# Side-chain changes in a minibinder against VraR

The target is the response regulator protein VraR from Streptomyces.

Target sequence: MTNWGGTTGTTCPYRRTGHSPEPGIRRLEALTDREREVLLLLGTGVGNRELSRELGIAERTVKAHISNIVAKLGQQTRTQVAIVSALAHNALCDEPSCSRHLTPVSIREQKPIA

Starting binder sequence: DPDIDADGNYVAPLATIDENDRVTFANIRFDKDEDSPEEILRDFESILRVQFENLIKIIRAFRRGKVSRREVRIARQALRRSIRIFRRFLRSLQ

In silico complex, binder last:
């Protein structure tokens, strides 16, 4: 028997055995305004160099913000917090100009992979 | 190479849906220089779980008339691409 897609709510086999972004979603209130801004951008798939450019801060400062976000959200990696960013987009950003407020059409217009 | 960025890191798309049936798109970058292969593997598993959960929600929203057929197609494409990238990652460990 699997819990995969067969139960009410959001049960998934990976929930029982793997890492989960749900604790991070519940902890968003612990972030500073700057940390929320960094978290929002992490969901766009950019690296530290691009984050530095977008935010106008040194790469070392970007890394420090990411480390703090990872710790505050109870996650282990920047990739895990990027998943939190994707899932909690509505809680992080209401701005129409946010790059994450994409219609399905604009997927082709996001930064290409490679 | 459509699956990696300029720095050689895998980037996988992730379609999400919120409580208002709004479908959004994210890119999830896997940093090979800062994360271990074990951490990357675990994070890929999380993306696949989230993608399956989101696809189910998107299909249900489509049946309620809240989401377009195009949004369902994009969610399916995101899952297919994430699976392909995951398989590439697994092969790179061999």

All structures and binding outcomes described here are computed predictions, with no experimental measurement behind them.

## D1→G and P2→D

The first variant changes the binder's N-terminal loop residues, D1 and P2, neither of which steadily contacts the target. Predicted affinity is essentially unchanged. The replacements make no steady contact either, and the starting design remains the incumbent, the best design so far and the basis for the next variant.

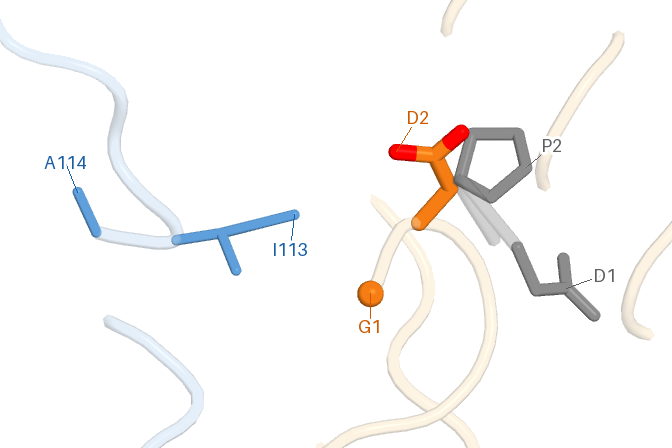
D1→G and P2→D with target I113 and A114, showing old side chains in gray, new ones in orange and target residues in blue. Only one of the repeated predictions is pictured each time, with dashes for its possible hydrogen bonds; the text counts only contacts that most of the models share.

## D31→W and E71→P

Binder D31, in a loop, grazes target R78, while E71 in helix 2 rests on target P104. With tryptophan and proline in their places, computed binding goes down sharply and no reliable bound arrangement emerges. The indole may crowd the interface or proline may disrupt the helix, but the two effects cannot be separated.

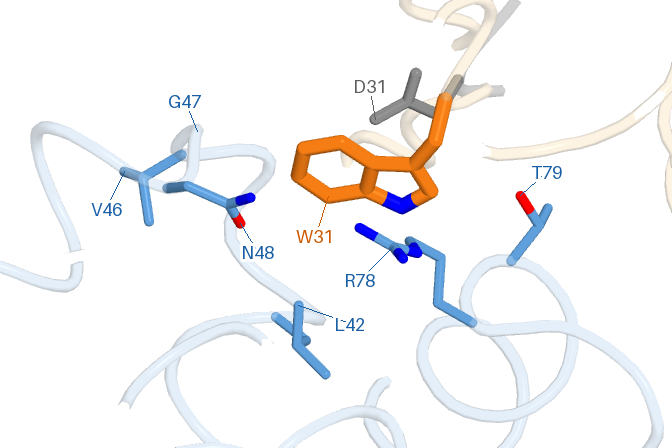
D31→W with target residues including N48, R78 and T79.

## E39→Q

Glutamine replaces binder E39, a helix 1 residue lying against target T77. Predicted affinity rises, and this variant becomes the incumbent. Q39 keeps the same contact, while the binder shifts and its I74 leaves target P104. A neutral amide may be easier to accommodate here than a carboxylate, which is costly to shield from water.

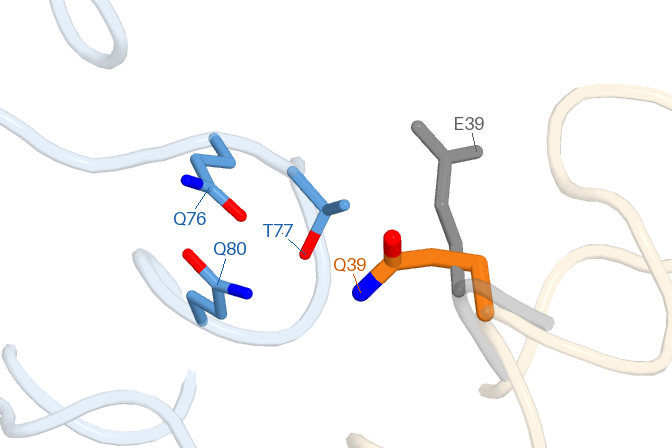
E39→Q with target Q76, T77 and Q80.

## D7→M

Binder loop residue D7 forms a salt bridge with target R49. Changing it to methionine is predicted to weaken binding. M7 finds no steady partner and the binder moves, suggesting that the charge pair helps position this loop.

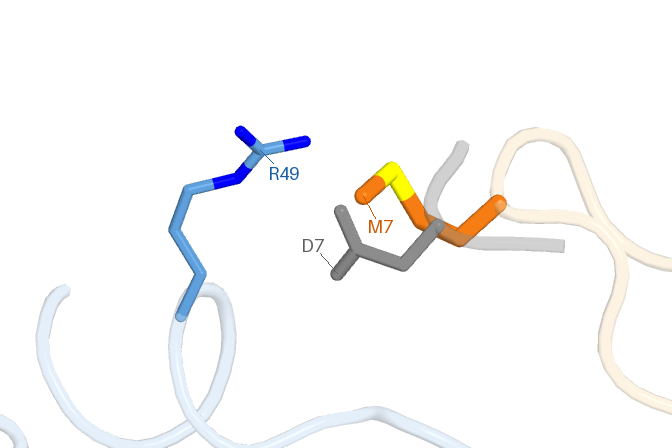
D7→M with target R49.

## A26→M and I28→M

Two residues of binder strand 2 become methionine: A26, which sits on target A86, and I28, which meets target A82 and I83. Predicted affinity falls steeply, and the complex can no longer be modelled with confidence. The longer side chains probably lack room against the target helix, although either change could be responsible.

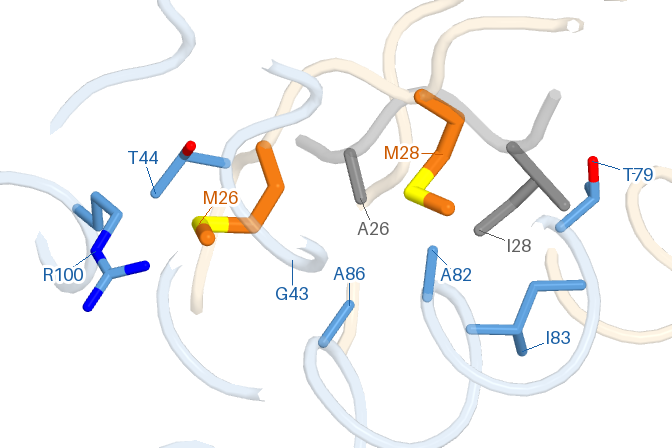
A26→M and I28→M with target residues including A82, I83 and A86.

## E19→S

Serine replaces binder E19, a loop residue with no lasting target contact. Computed binding stays about level, so the change is not retained. S19 is similarly unengaged, and binder I74 regains its contact with target P104 without evident benefit.

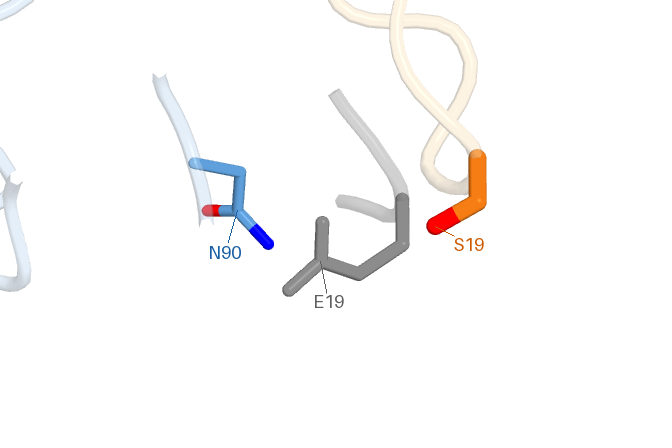
E19→S with target N90.

## N27→T and V50→Y

Binder N27, in strand 2, forms main-chain hydrogen bonds with target G43 and G45, and V50 in helix 1 touches target L87. Substituting threonine and tyrosine, respectively, leaves predicted affinity much the same. T27 preserves those bonds and adds packing against target T44 and G45, while Y50 lies against target P21 and I83. Position 27 plausibly tolerates the change because its bonds use the backbone.

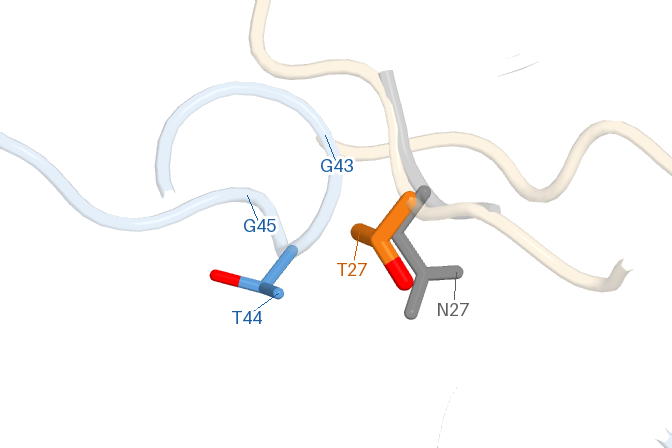
N27→T with target G43, T44 and G45.

## R29→S

In strand 2, binder R29 lies along target G45 and G47 and makes a backbone hydrogen bond to target T79, with the like charge of target R78 nearby. When it becomes serine, computed binding goes down. S29 retains only the G45 contact. The binder shifts, bringing R22 against target N90 but separating T24 from target H101 and I28 from target I83. Arginine's reach appears to be worth more than any repulsion costs.

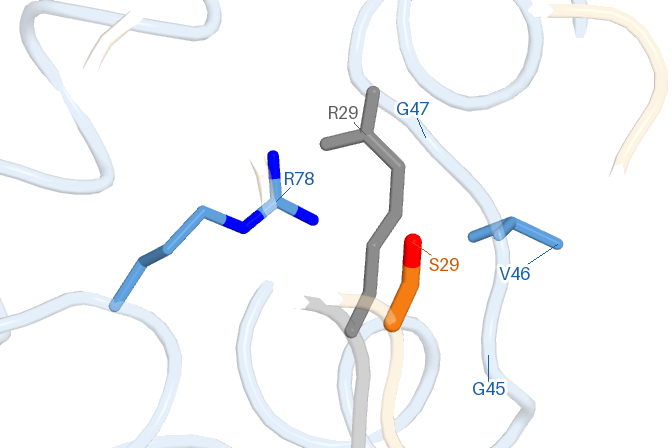
R29→S with target G45, V46, G47 and R78.

## T24→F

Phenylalanine replaces binder T24, a strand 2 residue touching target H101. There is no appreciable change in predicted affinity. F24 meets target H89 instead, and binder P13 and R70 pick up target I107 and P104, respectively. These contacts may simply offset the one lost, and the incumbent stands.

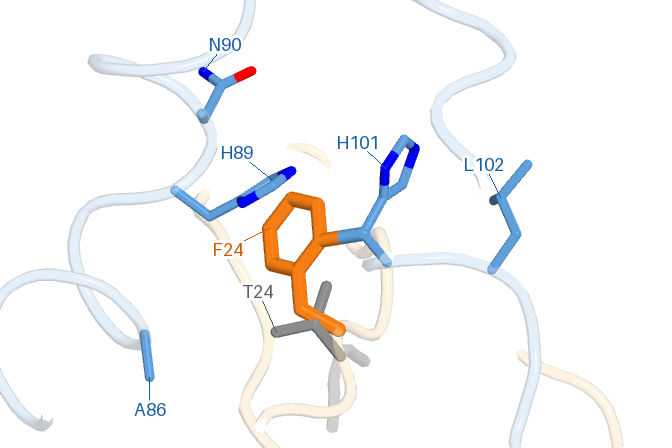
T24→F with target residues including H89 and H101.

## A26→T and R70→E

This variant puts threonine at binder A26, which faces target A86, and glutamate at R70, a helix 2 residue without a steady partner. Together they are predicted to weaken binding. T26 hydrogen-bonds to the backbone of target G43 and touches target L102, while E70 stays unengaged. The binder shifts, losing the main-chain bond from N27 to target G43 and the contacts of T24 and I28 with target H101 and I83. The branched threonine may displace the strand, though the charge reversal could also contribute.

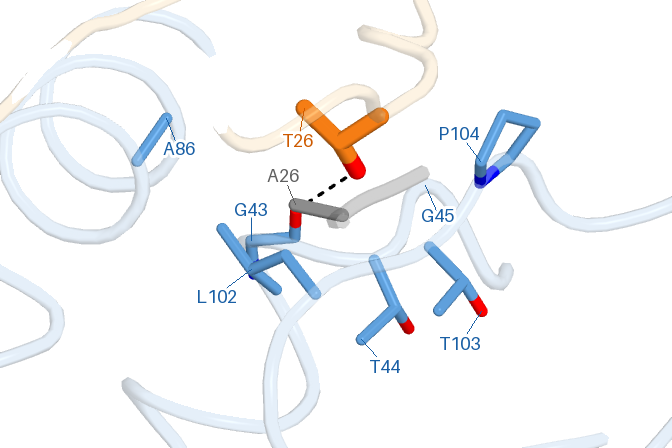
A26→T with target residues including G43, A86 and L102.

## L14→W

Binder L14, in strand 1, only brushes target A86. With tryptophan here, predicted affinity falls. W14 spreads over target I83, A86 and L87, and binder E34 gains a hydrogen bond to target N48. However, binder T16 loses its hydrogen bond to the target A86 backbone, and binder A26 and T24 part from target A86 and H101. The large ring seems to make its contacts at its neighbours' expense.

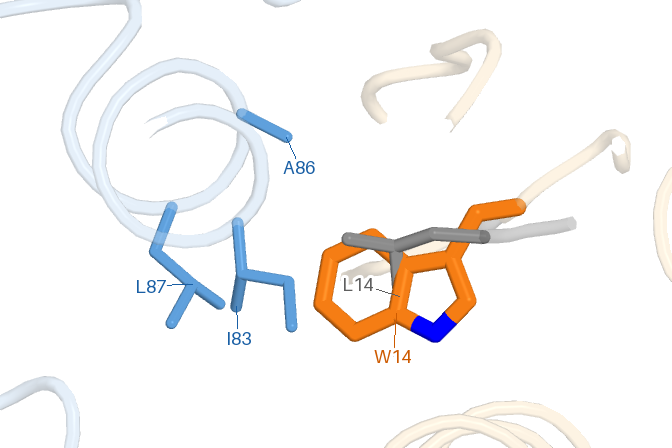
L14→W with target I83, A86 and L87.

## N27→T and E71→L

Threonine again replaces binder N27, the backbone partner of target G43 and G45, now alongside leucine at E71, which has no steady contact in the incumbent. Computed binding holds roughly constant, and neither change is kept. T27 again maintains the backbone bonds and touches target T44 and G45, while L71 remains free. The extra packing apparently adds little.

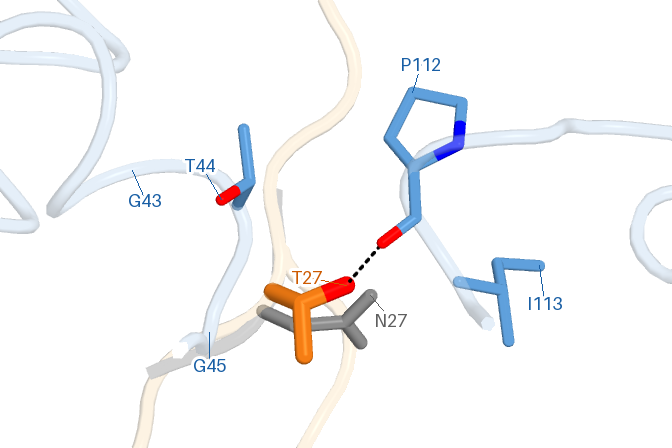
N27→T with target residues including G43, T44 and G45.

## S46→I

Binder S46, in helix 1, makes only glancing contact with target H19. Isoleucine at this position is predicted to strengthen binding and is carried forward. I46 reaches target P21, Q80 and I83, and binder R49 gains a salt bridge with target E22, although binder T24 loses target H101. The likely benefit is that a larger nonpolar side chain covers surface that serine cannot reach.

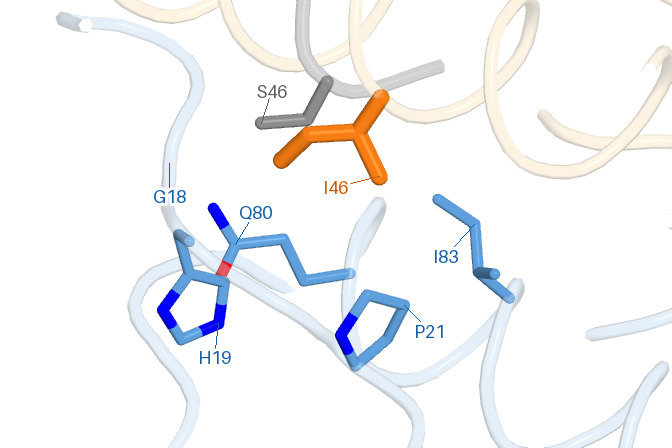
S46→I with target residues including H19, P21, Q80 and I83.

## F25→M

Methionine replaces binder F25, whose ring extends from strand 2 onto target L102 and P104. Computed binding goes up, giving a new incumbent. The binder repositions, and M25 forms backbone hydrogen bonds with target R100. Binder V23 now packs against target L102 and pairs with its main chain, and binder E19 hydrogen-bonds to target N90. Exchanging a rigid ring for a flexible chain may let this target loop settle alongside the strand.

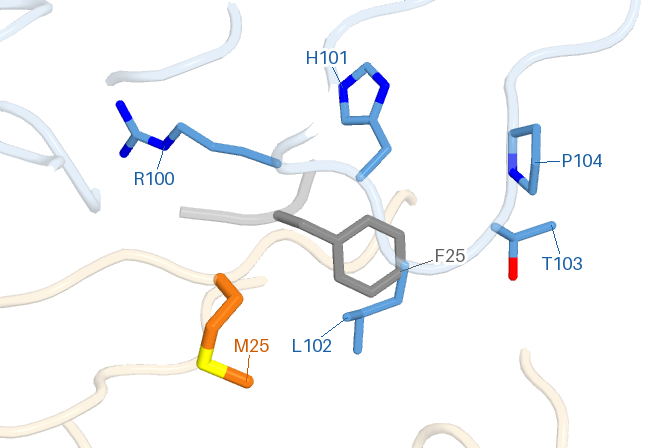
F25→M with target R100 through P104.

## L14→W and A26→D

Binder L14 and A26 both rest on target A86 in the incumbent. Changing them to tryptophan and aspartate brings a large fall in predicted affinity, with no dependable model of the complex. L14→W alone is unfavourable in an earlier background, and burying a charge at position 26 probably compounds the damage.

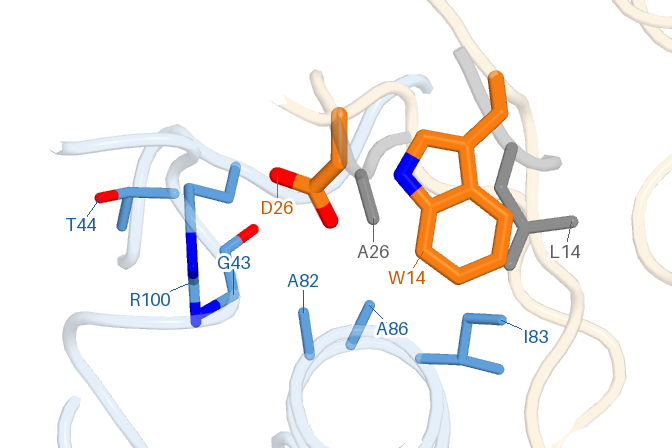
L14→W and A26→D with target residues including G43, I83 and A86.

## D43→M

From helix 1, binder D43 hydrogen-bonds to target T77 and Q80 and lies against target T79. Computed binding goes down when methionine takes its place. M43 touches T79 and Q80 but makes neither bond. Binder D35 and I47 gain contacts with target T79 and I83, whereas binder T16 loses its bond to target A86, and binder Q39 and I46 leave target T77 and Q80. This polar patch appears to need a hydrogen-bond acceptor more than a hydrophobic cover.

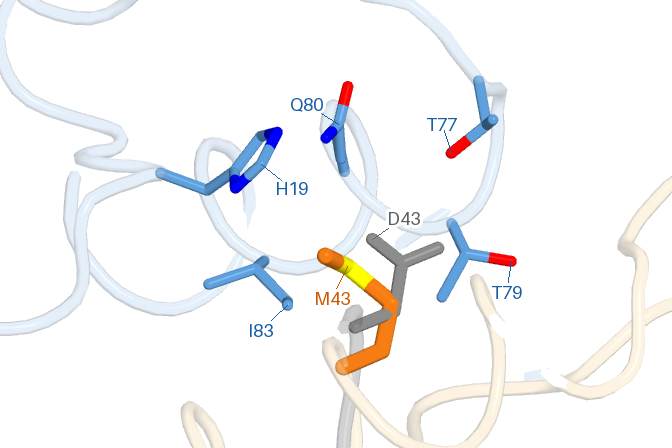
D43→M with target residues including T77, T79 and Q80.

## I47→L and N54→Q

In helix 1, binder I47 and N54 lightly touch target I83 and L87, respectively, and here become leucine and glutamine. Predicted affinity rises, and both changes join the incumbent. Q54 now packs against L87, while L47 still only skims I83 and binder I46 loses its contact with that residue. Glutamine's extra methylene offers a plausible explanation, but neither change is tested alone.

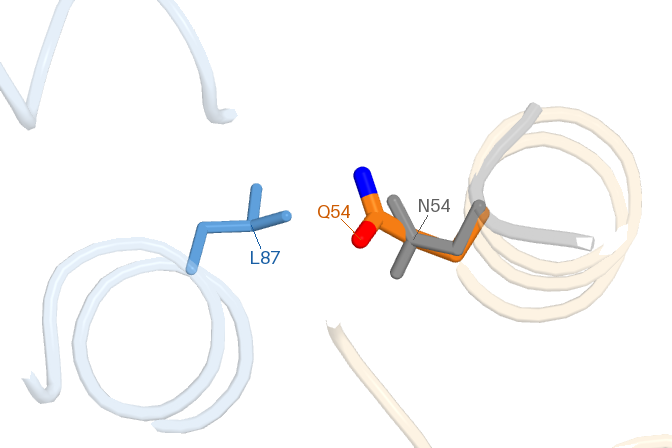
N54→Q with target L87.

## A26→V

Valine replaces binder A26, which sits against target A86. The change is predicted to weaken binding and is not kept. V26 still touches A86, but neighbouring binder M25 loses one of its backbone hydrogen bonds to target R100. Even modest added bulk seems to disturb the strand's fit.

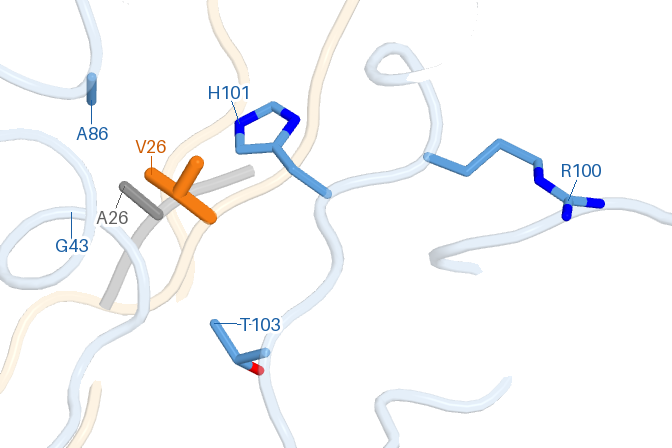
A26→V with target residues including G43, A86 and R100.

## The resulting design and what the predictions favor

The best design overall carries F25→M, E39→Q, S46→I, I47→L and N54→Q, and its computed binding is far stronger than that of the starting design.

Final binder sequence: DPDIDADGNYVAPLATIDENDRVTMANIRFDKDEDSPEQILRDFEILLRVQFEQLIKIIRAFRRGKVSRREVRIARQALRRSIRIFRRFLRSLQ

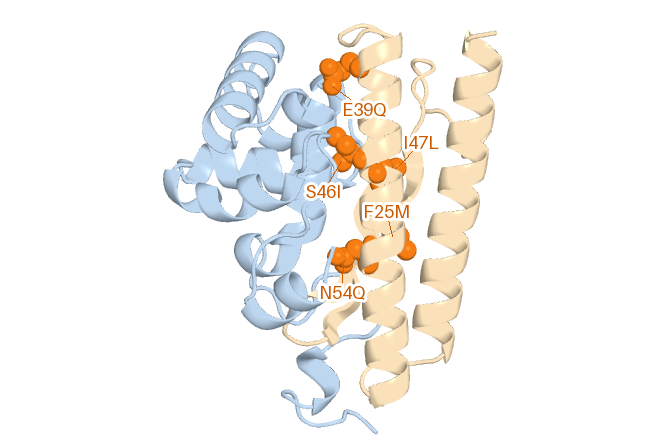
The final complex, with the target in pale blue, the binder in pale orange and side chains that differ from the start as orange spheres.

The predictions favor a binder whose strand 2 lies close enough to VraR for backbone pairing: binder V23 with target L102, M25 with target R100, and N27 with target G43 and G45. Methionine suits position 25 better than phenylalanine, and position 27 accepts asparagine or threonine. Alanine is preferred at 26, opposite target A86. Every variant with a larger residue there lowers predicted affinity, although only valine is tested alone. Further along, binder I28 covers target A82 and I83, and the long arginine at 29 is favored over serine.

Binder helix 1 supplies the other main contact surface. Toward target T77 and Q80, the predictions favor polar side chains, with neutral glutamine at 39 and hydrogen-bonding aspartate at 43. Beyond these they favor packing, with isoleucine at 46 against target H19 and Q80, valine at 50 against target I83 and L87, and the binder pair L47 and Q54, whose glutamine reaches target L87.

The changes to avoid, on these predictions, are added bulk or charge at binder position 26, tryptophan at 14, and methionine in place of the aspartates at 7 and 43, along with the combination of D31→W and E71→P. New side-chain contacts appear to be a poor exchange for the hydrogen bonds that hold the binder in place.